The target was an MmcQ/YjbR family DNA-binding protein from Rothia.

Target sequence: MPLSTSRDLYEAASAHALALPGAEIYRFTSRSEAEAARVSGKWFMVLAEKDGIQLVNLKAHPPDVAAIIETHPAARPAWHMNKTHWYTLTNGPDLPAELLCELITESYLTVVEAMPKAKRPPSWQTITENLTPGIR

Starting minibinder: SEEARRELAGYLEYIIFAVIEAKDPDLPEIIRQGRRLRDSPDASAEEGERFAEALEVFLKRNPYGSVEDLIAGLRRRLEAWYASQ

Predicted structure:
């Protein structure tokens, strides 16, 4: 289902991120601010806005950043963030909710798998069981 | 004003977030200056401009996106705060 408004993007992204094990949403103190998601102190999503258009910044390993931008019309080099590890999704018809949620989960896993095992939230591995296409 | 102060402090928090994971030897000083401006209303306008210049150099030598927009936003908020003093 394509996202049609910036409120729809924020709601879908925040709801999905918050359902991930150990994820927290953080609001910056300014009213012009973005919201962000983190797990065990590591950031995996930043909601932002440019000229009335909602954006989602997500993490991936560097080769995956390049591949995601190449593969998905909604994906662009990161806005305001480090372009080696972050990329930006732009709200619009090229960003259906299923793709958004899949990429948020991938960003979360990129961050969790990079941290020491002791820092990883309990039950984080149940997410990898749910990423398999055609889950029966 | 309180609004200008809140906008500046929130934007500085956002900048610190954007850079906190950088692998650059100047990161500790960038964080220190950003936190000082965020947390100390009595930091001077000169300190603000020094930070903006240092941050721009830092961001340009690292692979950040939309640096000019980020710096312009910082400078607008610094100007708004210090003009209201």
């Amino acid at each position: 289902m394509p996202l049609s408004t910036s409120r729809d993007l924020y709601e879908a992204a925040s709801a999905h991120a918050l359902a991930l094990p150990g994820a927290e949403i953080y609001r910056f103190t300014s009213r012009s601010e973005a919201e962000a998601a983190r797990v065990s102190g590591k950031w995996f999503m930043v909601l932002a806005e440019k000229d009335g258009i909602q954006l989602v910044n997500l993490k991936a390993h560097p080769p995956d950043v390049a591949a995601i931008i190449e593969t998905h019309p909604a994906a662009r080099p990161a806005w305001h963030m480090n372009k080696t590890h972050w990329y930006t999704l732009t709200n619009g018809p090229d960003l259906p909710a299923e793709l958004l949620c899949e990429l948020i989960t991938e960003s979360y896993l990129t961050v969790v798998e990079a941290m020491p095992k002791a820092k990883r939230p309990p039950s984080w591995q149940t997410i990898t069981e749910n990423l398999t296409p055609g889950i029966r | 004003s309180e609004e200008a102060r809140r906008e500046l402090a929130g934007y500085l928090e956002y900048i610190i977030f954007a850079v906190i994971e950088a692998k650059d030897p100047d990161l500790p000083e960038i964080i220190r200056q950003g936190r000082r401006l965020r947390d100390s209303p009595d930091a001077s306008a000169e300190e603000g401009e020094r930070f903006a210049e240092a941050l721009e150099v830092f961001l340009k030598r690292n692979p950040y996106g939309s640096v000019e927009d980020l710096i312009a936003g910082l400078r607008r908020r610094l100007e708004a705060w210090y003009a209201s003093q």

All the structures and binding outcomes below were computational predictions from a model, and none was measured.

The first mutant was E7Y, in helix 1 of the binder, where the glutamate hydrogen-bonded to the target's S30 and S32. By the model, it was far less likely to bind than the starting design, which remained the current lead. No reliable placement on the target emerged. A bulky ring was probably a poor substitute for a carboxylate beside these small, polar loop residues.

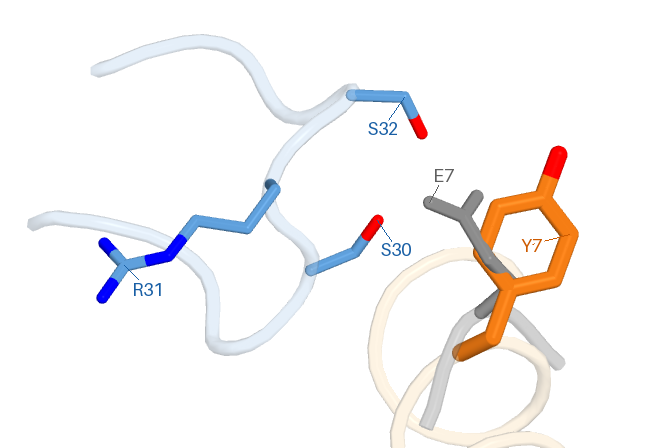
E7Y is overlaid on the starting pose, with the old side chain in gray, the new one in orange and target residues S30, R31 and S32 in blue. These views use one predicted model apiece and draw its polar contacts as dashes; the description keeps to bonds found in a majority of the models.

G10K put a lysine on helix 1 where glycine had only grazed the target's T29 and S30. The model rated this mutant less likely to bind. The lysine lay against target F28 and hydrogen-bonded to its backbone, while binder E13 lost its hydrogen bond to target T29. Fitting a long side chain so close to the loop may have cost more than the new contacts returned.

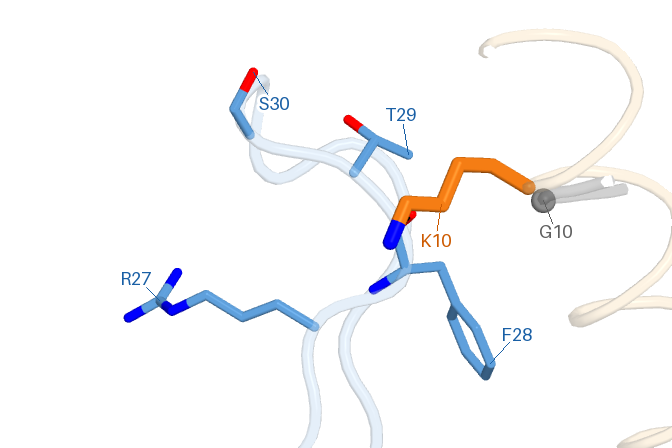
G10K is shown beside target residues F28, T29 and S30.

F17H changed a helix 1 phenylalanine that rested on a hydrophobic patch formed by the target's F28, A36, W43 and V46. Binding was predicted to be less likely than for the current lead. Of that patch, histidine kept only W43, to which it also hydrogen-bonded, and the bond from binder E13 to target T29 disappeared. The likely trouble was a polar ring sitting on a greasy surface.

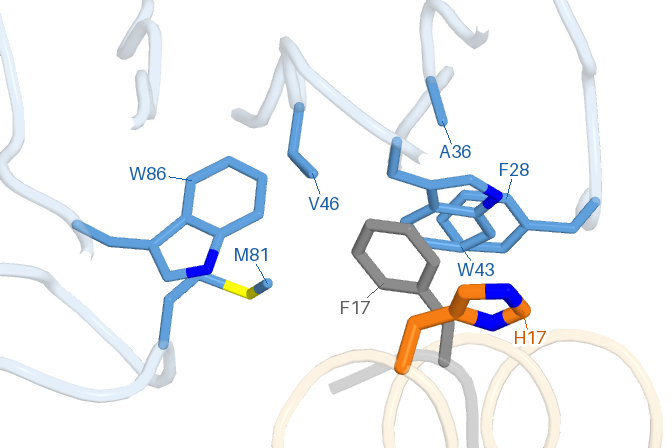
F17H is shown among target residues F28, A36, W43 and V46.

F17D replaced the same phenylalanine, on the same patch, with aspartate. This mutant came out much less likely to bind, and the model could not settle on a complex. Presumably, stripping water from a charged group against nonpolar side chains was costlier still than doing so for histidine.

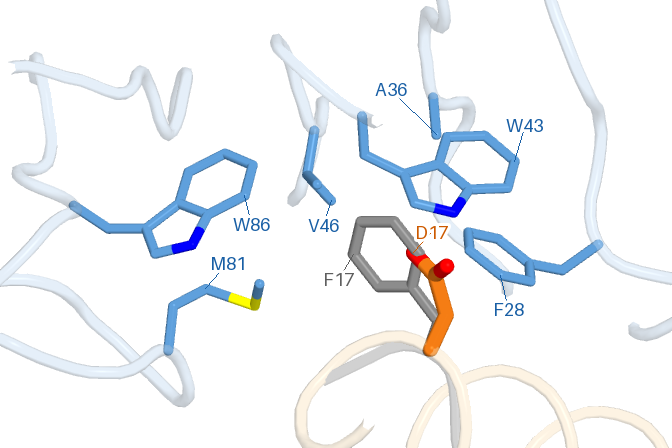
F17D is overlaid on the starting pose near target residues F28, A36, W43 and V46.

In helix 4, L70H swapped out a leucine that leaned against the target's H80. The predicted chance of binding fell sharply. There was no trustworthy structure to inspect, but the leucine may have given H80 a nonpolar surface that another histidine could not supply.

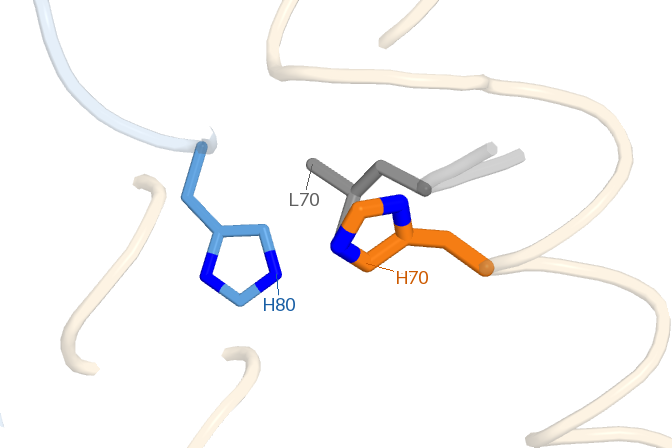
L70H is shown with target residue H80.

Y64G removed the side chain of a binder loop tyrosine that lay across the target's M81 and N82. The model judged the mutant far less likely to bind and gave it no dependable position. Glycine would have given up that packing, and it may also have loosened a loop whose neighboring residues, P63 and G65, hydrogen-bonded to the target's backbone.

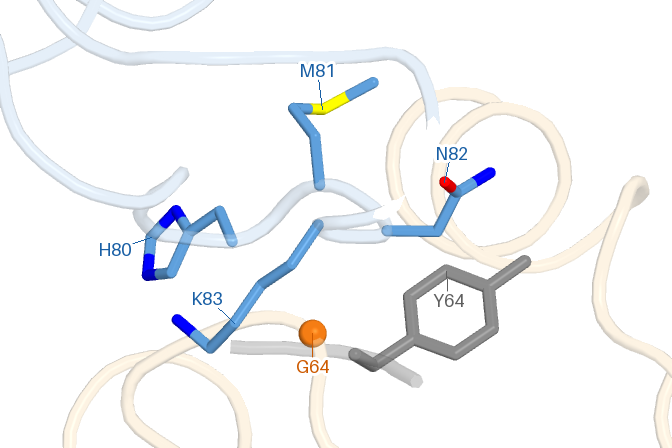
Y64G is shown alongside target residues H80, M81, N82 and K83.

Further along that binder loop, S66L enlarged a serine in contact with the target's W79. The result was a design much less likely to bind, according to the model. Leucine still touched W79, and binder D69 even gained a contact with target K50, so the contacts did not explain the drop. One possibility was that the loop needed a small or polar residue here to hold its shape.

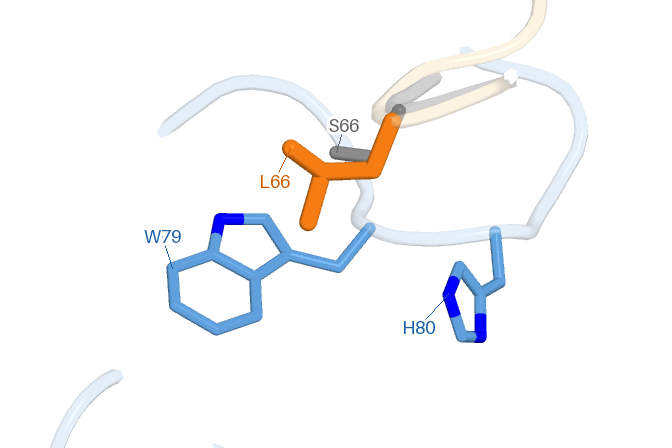
S66L is shown next to target residues W79 and H80.

F17Y added a hydroxyl to the binder ring that sat on the target's F28, A36, W43 and V46. It made binding less likely in the model. Tyrosine retained only the W43 contact. Binder G65 also lost its backbone hydrogen bonds to target H80 and M81, and binder E13 lost its bond to target T29. The patch again seemed to resist a polar group, and the extra length may have nudged the binder out of position.

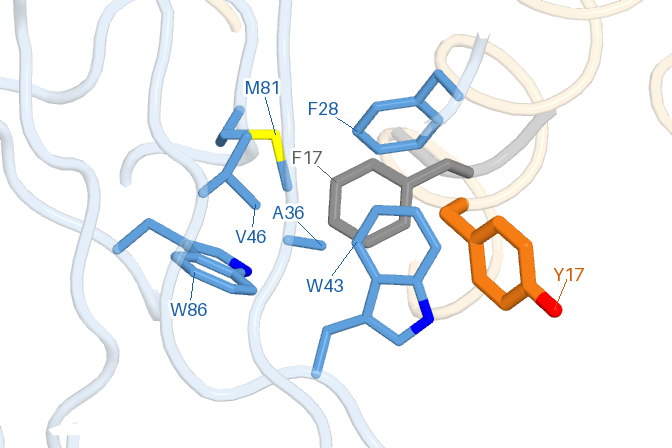
F17Y is shown among target residues F28, W43, V46 and M81.

Y14S shortened a helix 1 tyrosine that touched the target's F28 and H80 and hydrogen-bonded to the latter. Compared with the starting design, still the current lead, the mutant was predicted to be far less likely to bind. Its placement was too uncertain to interpret. Serine kept a hydroxyl but probably lacked the reach and ring surface to bridge those target loops.

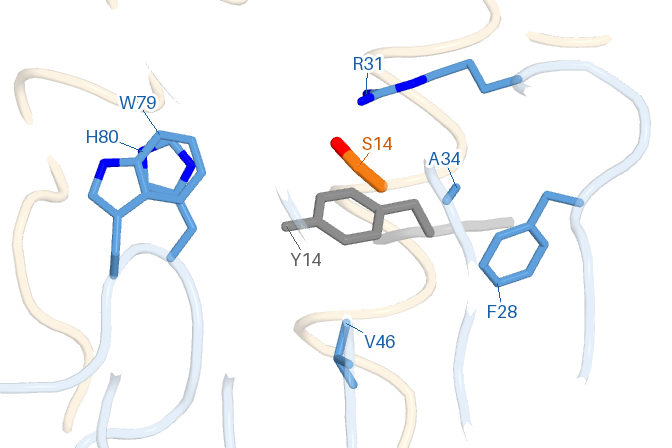
Y14S is shown with target residues F28, A34, W79 and H80.

P63T replaced a binder loop proline whose backbone hydrogen-bonded to the backbone of target K83. The model found this mutant more likely to bind, and it became the current lead. Threonine kept the same backbone bond, while binder E13 lost its bond to target T29, so the contacts offered no clear reason for the gain. Removing proline's constraint may have let the loop sit more comfortably. The result also suggested that the T29 bond was dispensable.

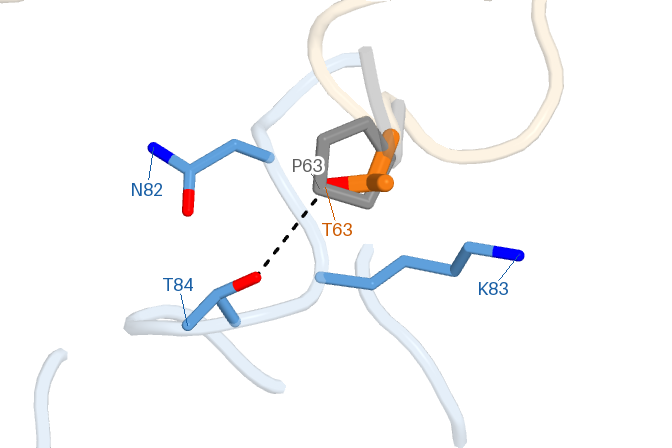
P63T is shown beside target residues N82, K83 and T84.

With T63 carried forward, F17G deleted the binder ring that now contacted the target's F28, W43, V46 and M81. Binding became more likely by the model, making the double mutant the current lead. Glycine hardly reached W43. Elsewhere on helix 1, however, E7 gained hydrogen bonds to the side chain and backbone of target S30, and binder Y11 settled against target T29. Losing the ring may have let the helix seat better along that loop. Read this way, the earlier mutations at position 17 suffered more from the polar groups they introduced than from the packing they lost.

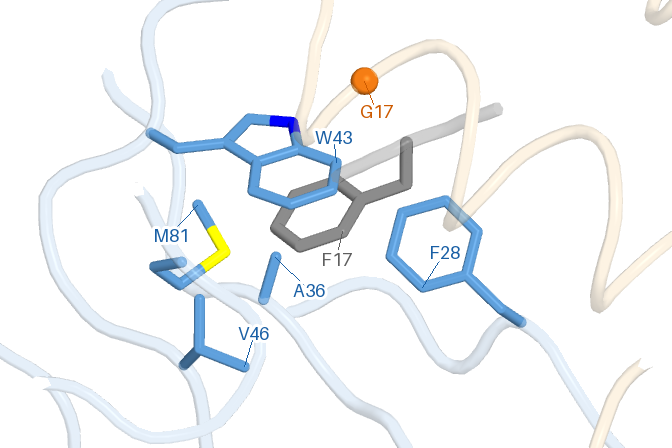
F17G is shown facing target residues F28, W43, V46 and M81.

On that background, T63N exchanged the threonine whose backbone paired with target K83. The mutant was about as likely to bind as the current lead, by the model, and was not kept. Asparagine preserved the backbone bond, packed against K83 and hydrogen-bonded to target T84. Meanwhile, binder E7 lost its bond to the target's S30 backbone, and binder Y11 came away from target T29. The gains and losses may have roughly cancelled.

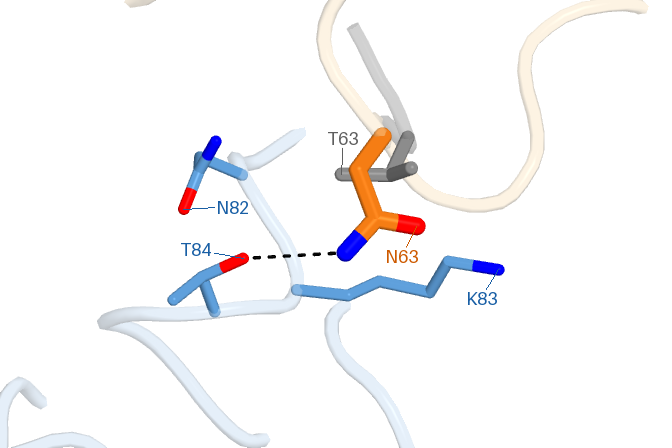
T63N is shown with target residues N82, K83 and T84.

E13L altered a helix 1 glutamate that lay against the target's Y26 and F28 and hydrogen-bonded to Y26. The model considered binding far less likely and produced no convincing complex. Leucine could in principle pack against aromatic rings, but its side chain could not accept a hydrogen bond, which pointed to the polar link with Y26 as an important part of the glutamate's role.

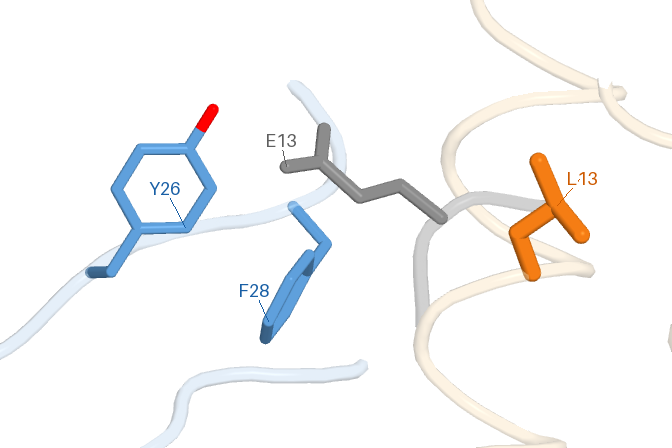
E13L is overlaid on the current lead's pose beside target residues Y26 and F28.

T63K put lysine in place of the binder threonine that bonded through its main chain to target K83. The predicted likelihood of binding was essentially unchanged, and threonine stayed. The main-chain bond survived, although binder E7 lost its bond to the target's S30 backbone, and binder Y11 and Y14 lost their packing with target T29 and W43, respectively. Since threonine, asparagine and lysine fared alike, the benefit at this position probably came from being rid of proline.

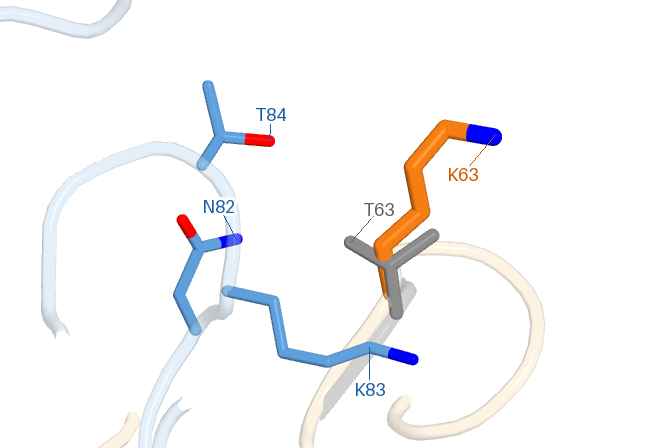
T63K is shown near target residues N82, K83 and T84.

E21D trimmed a binder loop glutamate that formed salt bridges with the target's K42 and K59. In the model, this mutant was neither clearly more nor less likely to bind, so the current lead stood. Aspartate held on to K42 but not K59, and binder Y11 lost contact with target T29. A negative charge near these lysines appeared to matter more than its exact reach, though no uncharged residue was tested.

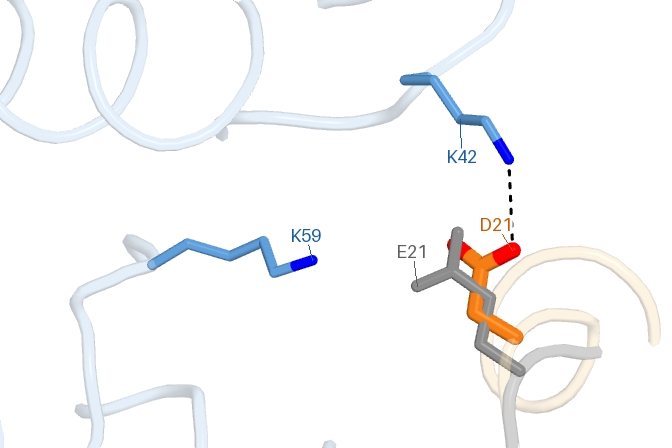
E21D is shown with target residues K42 and K59.

G17R placed arginine where the binder's glycine only brushed target W43. The model ranked it less likely to bind than the current lead. Arginine packed against the target's F28 and W43 but brought its positive charge close to target R38. Binder E7 lost its bond to the target's S30 backbone, and binder Y11 and Y14 separated from target T29 and W43, respectively. Charge repulsion and renewed bulk probably both contributed, in keeping with the other polar residues tried here.

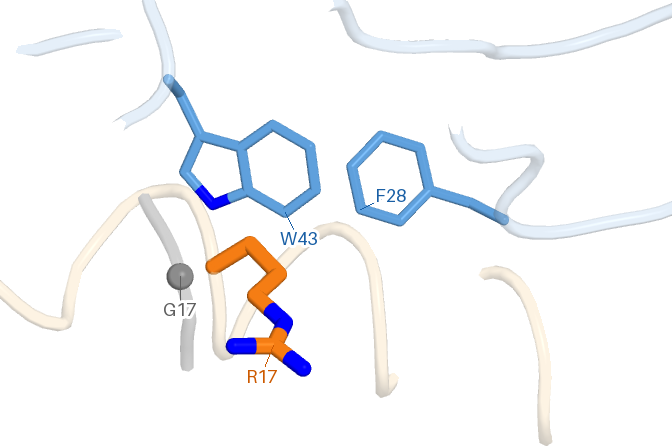
G17R is shown against target residues F28 and W43.

The best design overall carried P63T and F17G. By the model, it was far more likely to bind than the starting design, and its interface was predicted with confidence.

Final sequence: SEEARRELAGYLEYIIGAVIEAKDPDLPEIIRQGRRLRDSPDASAEEGERFAEALEVFLKRNTYGSVEDLIAGLRRRLEAWYASQ

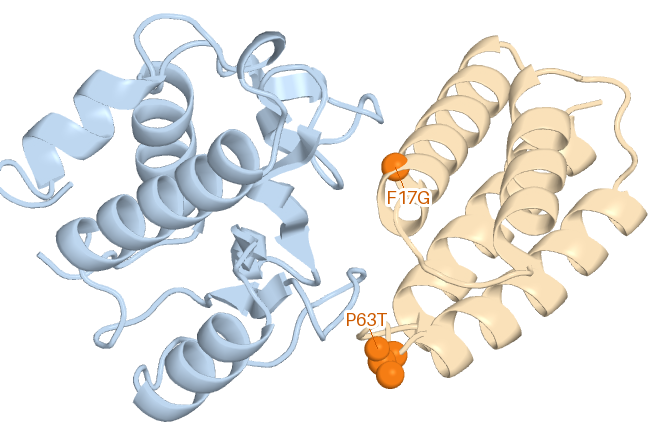
The whole final complex is shown with the target in pale blue, the binder in pale orange and the mutated positions, F17G and P63T, as orange spheres.

Taken together, the predictions favored a binder that gripped the target's loop around F28 to S30 and its loop from W79 to K83. On binder helix 1, that meant glutamate at 7 to hydrogen-bond with target S30, glutamate at 13 for target Y26, and tyrosine at 14 to span target F28 and H80. Glycine was the best residue tried at both 10 and 17, and either acidic residue served at 21, opposite the target's lysines. In the binder's later loop, the model preferred a non-proline residue at 63, tyrosine at 64 against target M81 and N82, and serine at 66 beside target W79, with the backbones of 63 and 65 bonded to the target's main chain. On helix 4, it favored leucine at 70 against target H80.

The predictions argued against polar or charged side chains at binder position 17, even though that hydrophobic patch did not need filling. They also disfavored shrinking the tyrosines at 14 and 64, trading the glutamates at 7 and 13 for an aromatic and an aliphatic residue respectively, adding bulk at 10 or 66, and putting a polar ring at 70.